Reading a Nanobody Interface on a Winged Helix Domain, One Swap at a Time

The target is an ArnR1-like winged helix-turn-helix domain-containing protein, a small, mostly helical chain from a family best known for binding DNA. The sequence used here may be only one domain of it.

Target sequence: MLQLKEKLHLILKCISTDSMAKLKDMDRTLPLIEHLLFHGFIKELQDEYQEKKYEITDKGIKMLKNIEK

The binder is a nanobody, a single antibody domain that reaches its target mainly through three loops: CDR1, CDR2 and CDR3. Residues are numbered sequentially along each chain, not by an antibody scheme.

Starting nanobody: QVQLVESGGGSVQAGGSLRLSCAASGNISSLFAMGWFRQGPGKEREGVASILPRAGLTYYTDSVKGRFTISQDNAKNTIYLQMNSLKPEDTAMYFCAGTEDFALDILNPNNFDYWGRGTQVTVSS

Backbone model:
């Protein structure tokens, strides 16, 4: 099973680079995205009539930098 | 400030089962992570099982996989540890813990801020 650190890294990286298509197994990923939304690491942007968009917050950037050390 | 109160500890023979409860004074879904930790005599405190309450995702140390199950009841603001197929090496003081802050390793006790007083689990051969 992918460890929590590796999963969080992938999600935050994909959001920060606008590469959400690289995320696989969305049914297992969505709960962690909701966790990150609730705790303020990412935020949801206004719908652009295609799909939901997310933006990494300053708190999320700190987390991503800590992961990549 | 979150208060955590463990219960359900006791003595049991090897192969037996126990269920620990940890009641929280606040909404557990607002915590980043909660977990069960244990400390045997003369040993360092170690992670046993942890949960991300909002996501419902669970994590276990290798020595308890398949035997222990962490779960949550949000209505009661409680997490549980179902411990099956207990072994003498599971003997320890078991602690409930929680954190509001991000943690990369939610089985590392140093990443947790709130702690219960612990409940003793003793497994005899």

The site is a largely greasy surface with charged and polar spots. One part is a helix carrying Pro31, Leu32, Glu34, His35, Phe38 and His39, with Phe41 in the loop just after it. The other part brings together Leu4, Lys5 and Leu8 from near the start of the chain and Met63 and Ile67 from near its end. In the starting model, the binder's CDR1 and CDR2 mostly cover the first part, while Phe102, Leu104 and Ile106 of CDR3 cover the second.

Every structure and every effect on binding described here was computed; none was measured in a lab. Each mutant is compared with the best design so far, which changes only when a mutant improves on it.

1. The first swap is Pro53 to Leu, in CDR2. This mutant is predicted to weaken binding, so Pro53 stays. In the starting model, Pro53 only grazes the target's His35. With Leu there, the model no longer settles on a clear placement, so there are no new contacts to read. Leu is as greasy as Pro, so lost greasiness is an unlikely cause, and the contacts leave the drop unexplained.

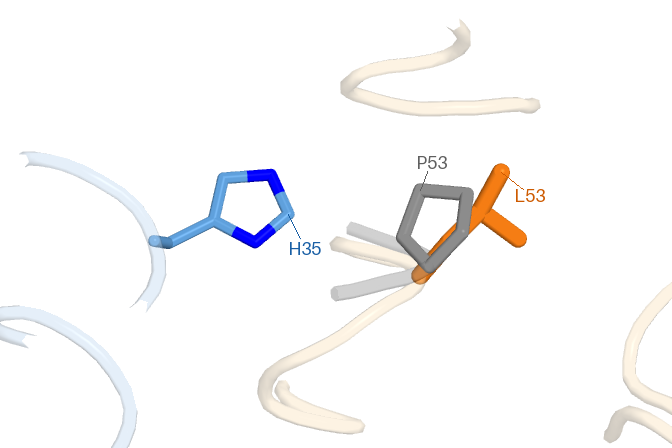
Pro53 to Leu near the target's His35, with the old side chain in gray, the new one in orange and the target in blue. Throughout, dashed lines are the polar contacts of just the one model drawn; the discussion ignores those that don't recur across predictions.

2. Next comes Leu57 to Arg, also in CDR2. The modelled interface deteriorates, and the swap is dropped. Leu57 rests against the target's Leu32, one greasy side chain on another. Arg brings a positive charge to that spot, and the mutant's position on the target becomes uncertain. A likely reason is that a charged group gains little from sitting beside Leu32.

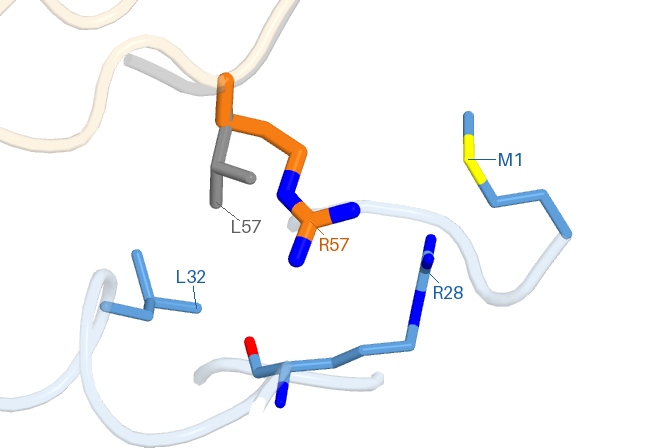
Leu57 to Arg, laid onto the earlier design's pose, with the target's Met1, Arg28 and Leu32.

3. Arg54 to Leu swaps a charged CDR2 side chain for a greasy one. Predicted binding is essentially unchanged, and Arg54 is kept. Arg54 forms a salt bridge with the target's Glu34 and also lies against His35 and Phe38. Leu gives up Glu34 but keeps the other two. The salt bridge therefore seems to add little overall, perhaps because a greasy side chain suits Phe38 about as well.

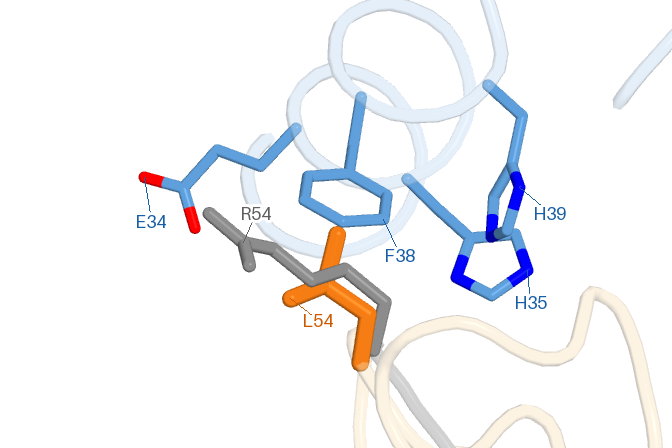
Arg54 to Leu, with the target's Glu34, His35, Phe38 and His39.

4. In CDR1, Phe32 to Asp replaces a large aromatic ring with a small, negatively charged side chain. The mutant is predicted to diminish binding, and Phe32 remains. Its ring packs against the target's His35, His39 and Phe41, while its backbone hydrogen-bonds to His35. With Asp, no dependable pose emerges. The probable cause is the loss of the ring, since Asp is too small and too polar to replace it against Phe41.

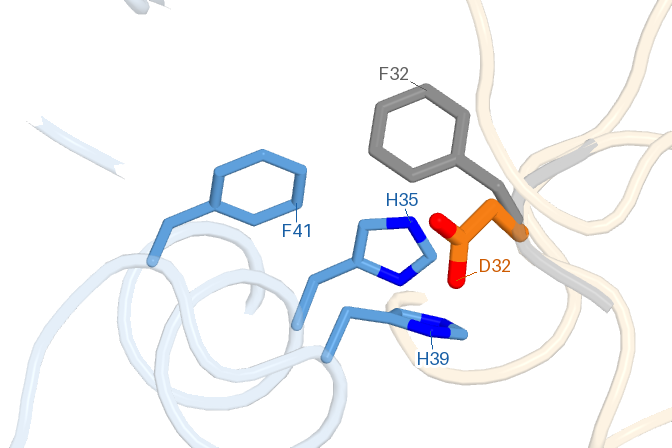
Phe32 to Asp, laid onto the earlier design's pose, with the target's His35, His39 and Phe41.

5. Two swaps arrive together: Leu31 to Gln in CDR1 and Arg54 to Val in CDR2. This mutant is predicted to strengthen binding by a large margin, and both changes are carried forward. Leu31 had a backbone hydrogen bond to the target's His39, whereas Gln31 has only a slight contact there. Val54 keeps the packing on His35 and Phe38 but loses the salt bridge to Glu34. Contacts are lost on paper, so they don't account for the gain, and the pair can't be split to say which swap matters more.

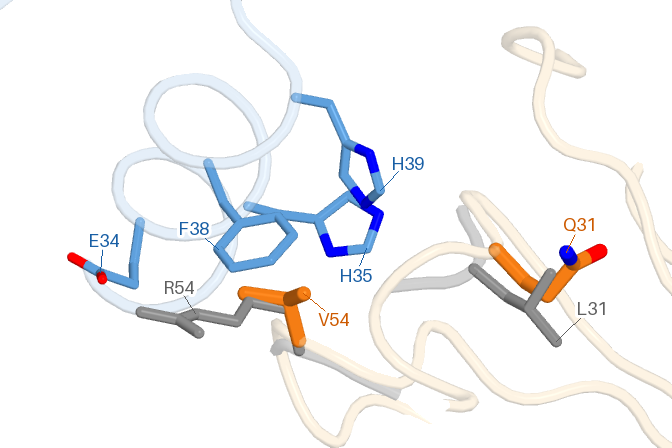
Leu31 to Gln and Arg54 to Val, with the target's Glu34, His35, Phe38 and His39.

6. Ala103 to Pro falls in CDR3, between Phe102 and Leu104. The modelled interface improves, and Pro103 joins the best design so far. Ala103 had only a faint contact with the target's Leu4, and Pro103 has no lasting one. Around it, Phe102 picks up Lys5 but gives up Phe41, and Leu57 loses Pro31. Because Pro is more rigid than Ala, the benefit may come from a steadier loop rather than from direct contact, though the model doesn't prove it.

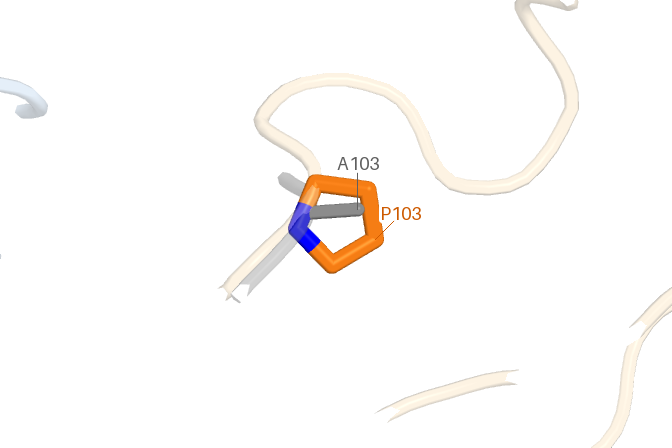
Ala103 to Pro in CDR3, where no target residue is close enough to be drawn.

7. Another pair follows: Gln31 to Ser in CDR1 and Leu57 to Tyr in CDR2. Together they are predicted to weaken binding, so Gln31 and Leu57 stay. On contacts alone, the mutant looks richer. Ser31 makes a backbone hydrogen bond to the target's His39, and the Tyr57 side chain hydrogen-bonds to the backbone of Arg28 while packing on Pro31 and Leu32. The contacts don't explain the drop, and either swap could be responsible.

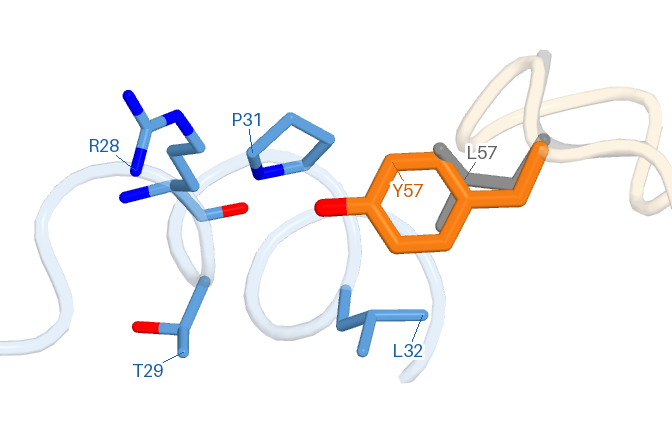
Leu57 to Tyr, from the paired mutant, with the target's Arg28, Thr29, Pro31 and Leu32.

8. Back in CDR3, Asp105 to Pro removes a negatively charged side chain. Predicted binding falls sharply, and Asp105 is retained. In the best design so far, Asp105 lies close to the target's Met1 but touches it only lightly; Pro105 holds no stable contact. Phe102 meanwhile regains Phe41 and loses Lys5. Pro can't offer the polar side chain that Asp does, which may be part of the cause, but such a light contact hardly explains so large a fall.

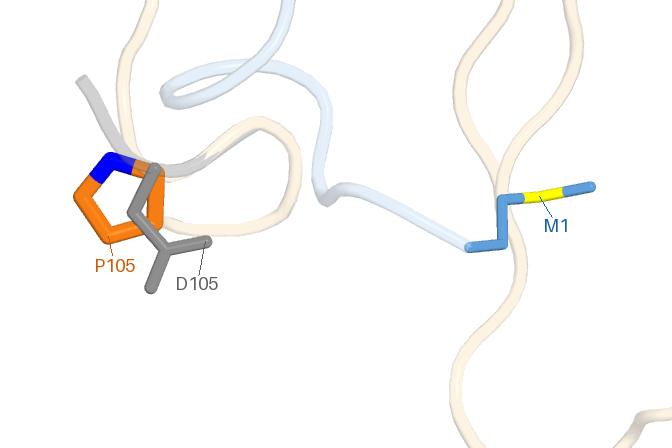
Asp105 to Pro, with the target's Met1.

9. Phe32 to Trp puts a larger aromatic ring in CDR1. The mutant is predicted to boost binding, and Trp32 is carried forward. It keeps Phe32's packing on the target's His35, His39 and Phe41, along with the backbone hydrogen bond to His35, and it also reaches Leu8 and Met63. Elsewhere, Phe102 trades Lys5 for His39 and Phe41, Leu57 regains Pro31, Ser29 loses Phe38 and Leu52 loses Leu4. The simplest reading is that a bigger ring covers more of this greasy surface.

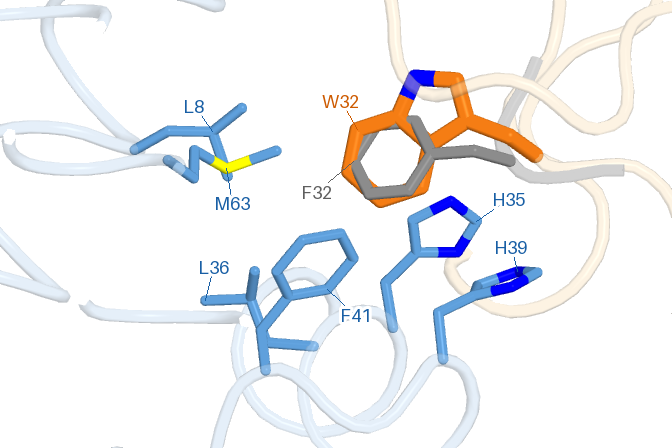
Phe32 to Trp, with the target's Leu8, His35, Leu36, His39, Phe41 and Met63.

10. Leu52 to Tyr places a bulkier, partly polar side chain in CDR2. This swap is predicted to diminish binding severely, and Leu52 is kept. Leu52 packs on the target's His35. With Tyr, the model can't place the binder with any certainty. Tyr is larger than Leu, and a likely explanation is that the spot has no room for the extra bulk.

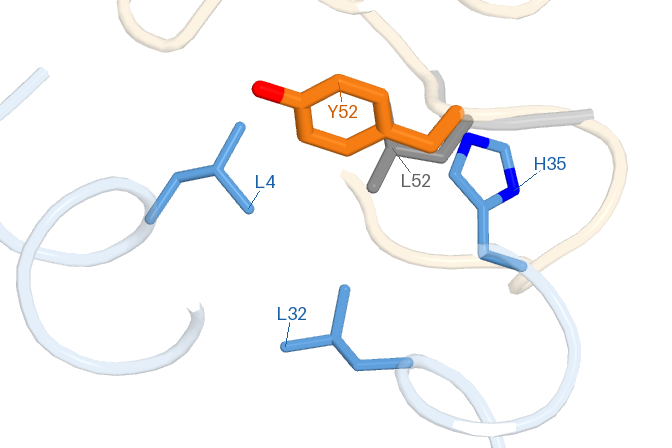
Leu52 to Tyr, laid onto the earlier design's pose, with the target's Leu4, Leu32 and His35.

11. The next mutant combines Val54 to Pro in CDR2 with Asp105 to Leu in CDR3. The modelled interface deteriorates badly, and neither swap is kept. Val54 packs on the target's His35 and Phe38. Asp105 now packs on Met1, and its side chain hydrogen-bonds to the Met1 backbone. The mutant has no trustworthy pose, so its own contacts can't be read. Leu can't make that hydrogen bond, which may contribute, but the pair doesn't show how much each swap costs.

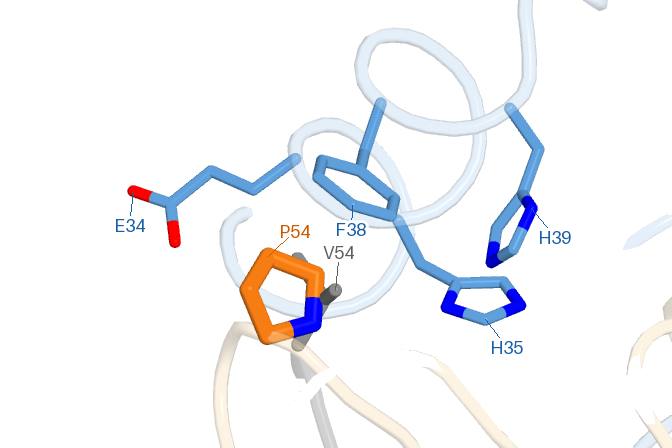
Val54 to Pro, from the paired mutant, with the target's Glu34, His35, Phe38 and His39.

12. Two CDR2 swaps come next, Leu52 to Ile and Tyr59 to Arg. They are predicted to weaken binding greatly, so Leu52 and Tyr59 remain. Leu52 packs on the target's His35, and Tyr59 on Met1 and Leu4. The mutant's placement is too uncertain to show what replaces those contacts. Putting a charged Arg beside two greasy residues is a plausible cause, but Leu52 to Ile may share the blame.

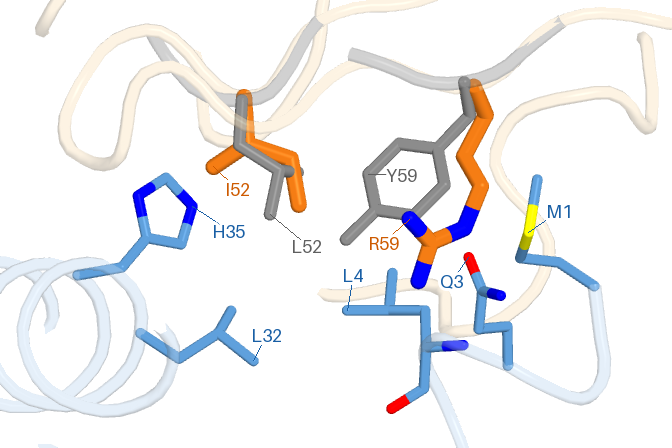
Leu52 to Ile and Tyr59 to Arg, laid onto the earlier design's pose, with the target's Met1, Gln3, Leu4, Leu32 and His35.

13. Pro53 to Tyr returns to the CDR2 position of the first mutant with a large aromatic side chain. Predicted binding drops steeply, and Pro53 stays once more. Both Pro53 and Tyr53 merely brush the target's His35. The visible change is elsewhere: Tyr59, Asp105 and Leu107 all lose their packing on Met1. The bulkier side chain may disturb the way the binder sits, though the model doesn't show how.

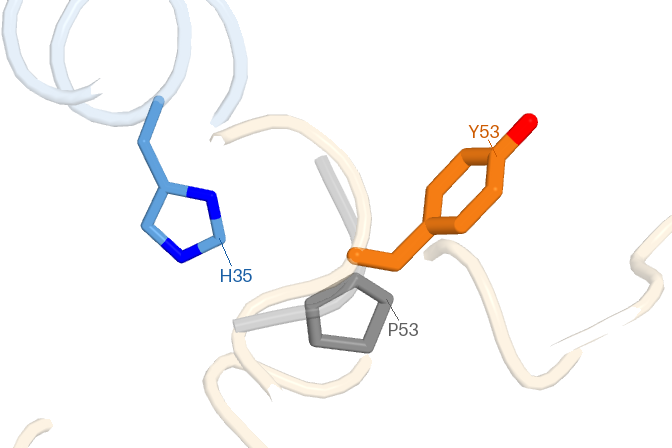
Pro53 to Tyr, with the target's His35.

14. Ser30 to Asn exchanges one small polar CDR1 side chain for a slightly larger one. It makes no real difference to predicted binding, and Ser30 is kept. Ser30 has a marginal contact with the target's His39; Asn30 has equally slight ones with His39 and Phe38. Leu52 also gains packing on Leu4. Both side chains are polar and sit at the edge of the contact, which fits the flat result.

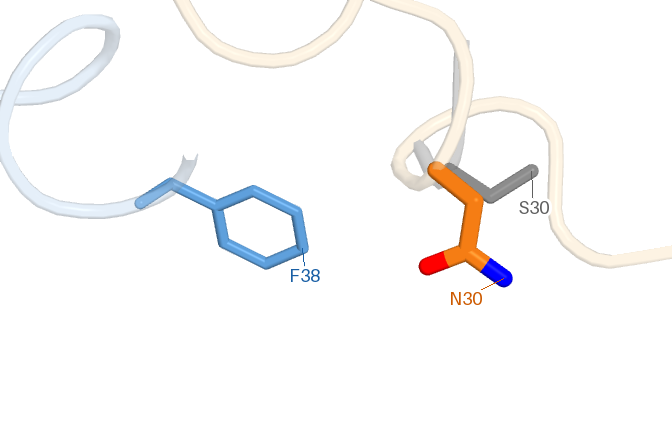
Ser30 to Asn, with the target's Phe38.

15. In CDR3, Leu104 to Met swaps one greasy side chain for a longer one. Predicted binding holds level, and Leu104 remains. Leu104 packs on the target's Lys5 and Ile67. Met104 keeps both and adds Leu8 and Met63, while Leu52 gains Leu4. The extra contacts bring no predicted benefit, but they suggest that this spot accepts either greasy side chain.

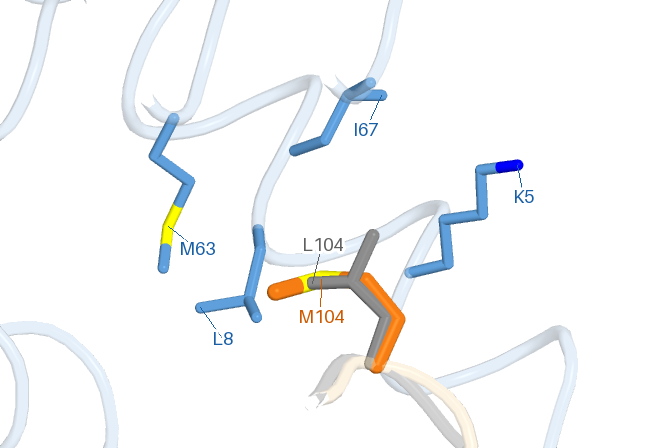
Leu104 to Met, with the target's Lys5, Leu8, Met63 and Ile67.

16. The last mutant pairs Tyr59 to Leu in CDR2 with Leu104 to Trp in CDR3. It is predicted to weaken binding, and both original residues stay. Trp104 keeps Lys5 and Ile67 and adds the target's Leu4 and Asn66. Leu59, however, has no lasting contact where Tyr59 packed on Met1 and Leu4. Asp105 and Leu107 also lose Met1, and Leu57 loses Pro31, while Ser29 gains Phe38 and Leu52 gains Leu4. The smaller Leu59 may leave Met1 poorly covered, but the pair doesn't settle which swap does the harm.

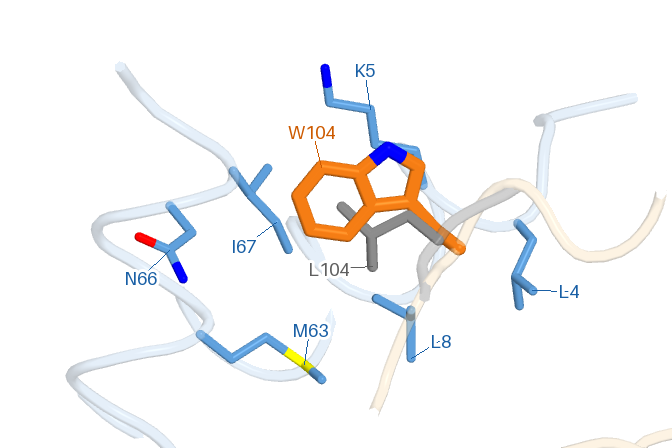
Leu104 to Trp, from the paired mutant, with the target's Leu4, Lys5, Leu8, Met63, Asn66 and Ile67.

The best design overall is therefore the one reached with Phe32 to Trp. It carries four changes from the start: Leu31 to Gln, Phe32 to Trp, Arg54 to Val and Ala103 to Pro. It is predicted to bind far more strongly than the starting nanobody, and its modelled pose is a confident one.

Final design: QVQLVESGGGSVQAGGSLRLSCAASGNISSQWAMGWFRQGPGKEREGVASILPVAGLTYYTDSVKGRFTISQDNAKNTIYLQMNSLKPEDTAMYFCAGTEDFPLDILNPNNFDYWGRGTQVTVSS

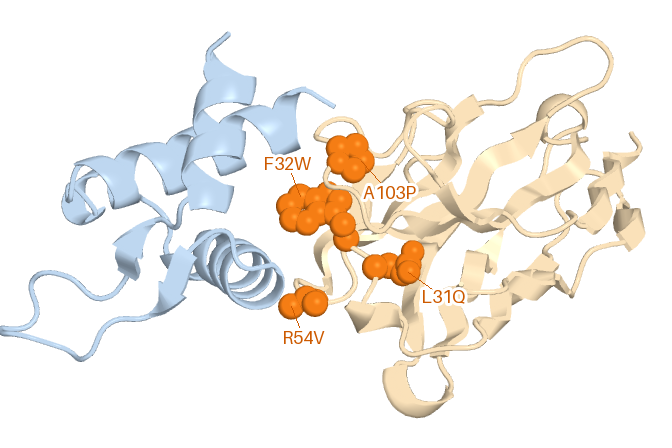
The whole final complex, with the target in pale blue, the binder in pale orange and the changed side chains as orange spheres.

What does this target want from a binder? The predictions favor a large aromatic side chain at position 32, set against the target's His35, His39 and Phe41: Trp does better than Phe, and Asp does worse. Position 54 does well with a modest greasy side chain on His35 and Phe38. The salt bridge to Glu34 looks dispensable, although Val54 was only tested alongside Gln31.

In the rest of CDR2, the predictions favor keeping Leu52, Pro53, Leu57 and Tyr59. Tyr at 52, Leu or Tyr at 53 and Arg at 57 each lower predicted binding on their own. The evidence against changing Tyr59 comes only from paired swaps, so it is weaker. In CDR3, a greasy Leu or Met suits position 104 beside Lys5 and Ile67, Pro is favored at 103, and Asp105 is best left to meet Met1.

The things to avoid are charge against the greasy patches, extra bulk at positions 52 and 53, and Pro at 105. A longer contact list is also a poor guide by itself: some mutants here gain contacts and are still predicted to bind no better, or worse.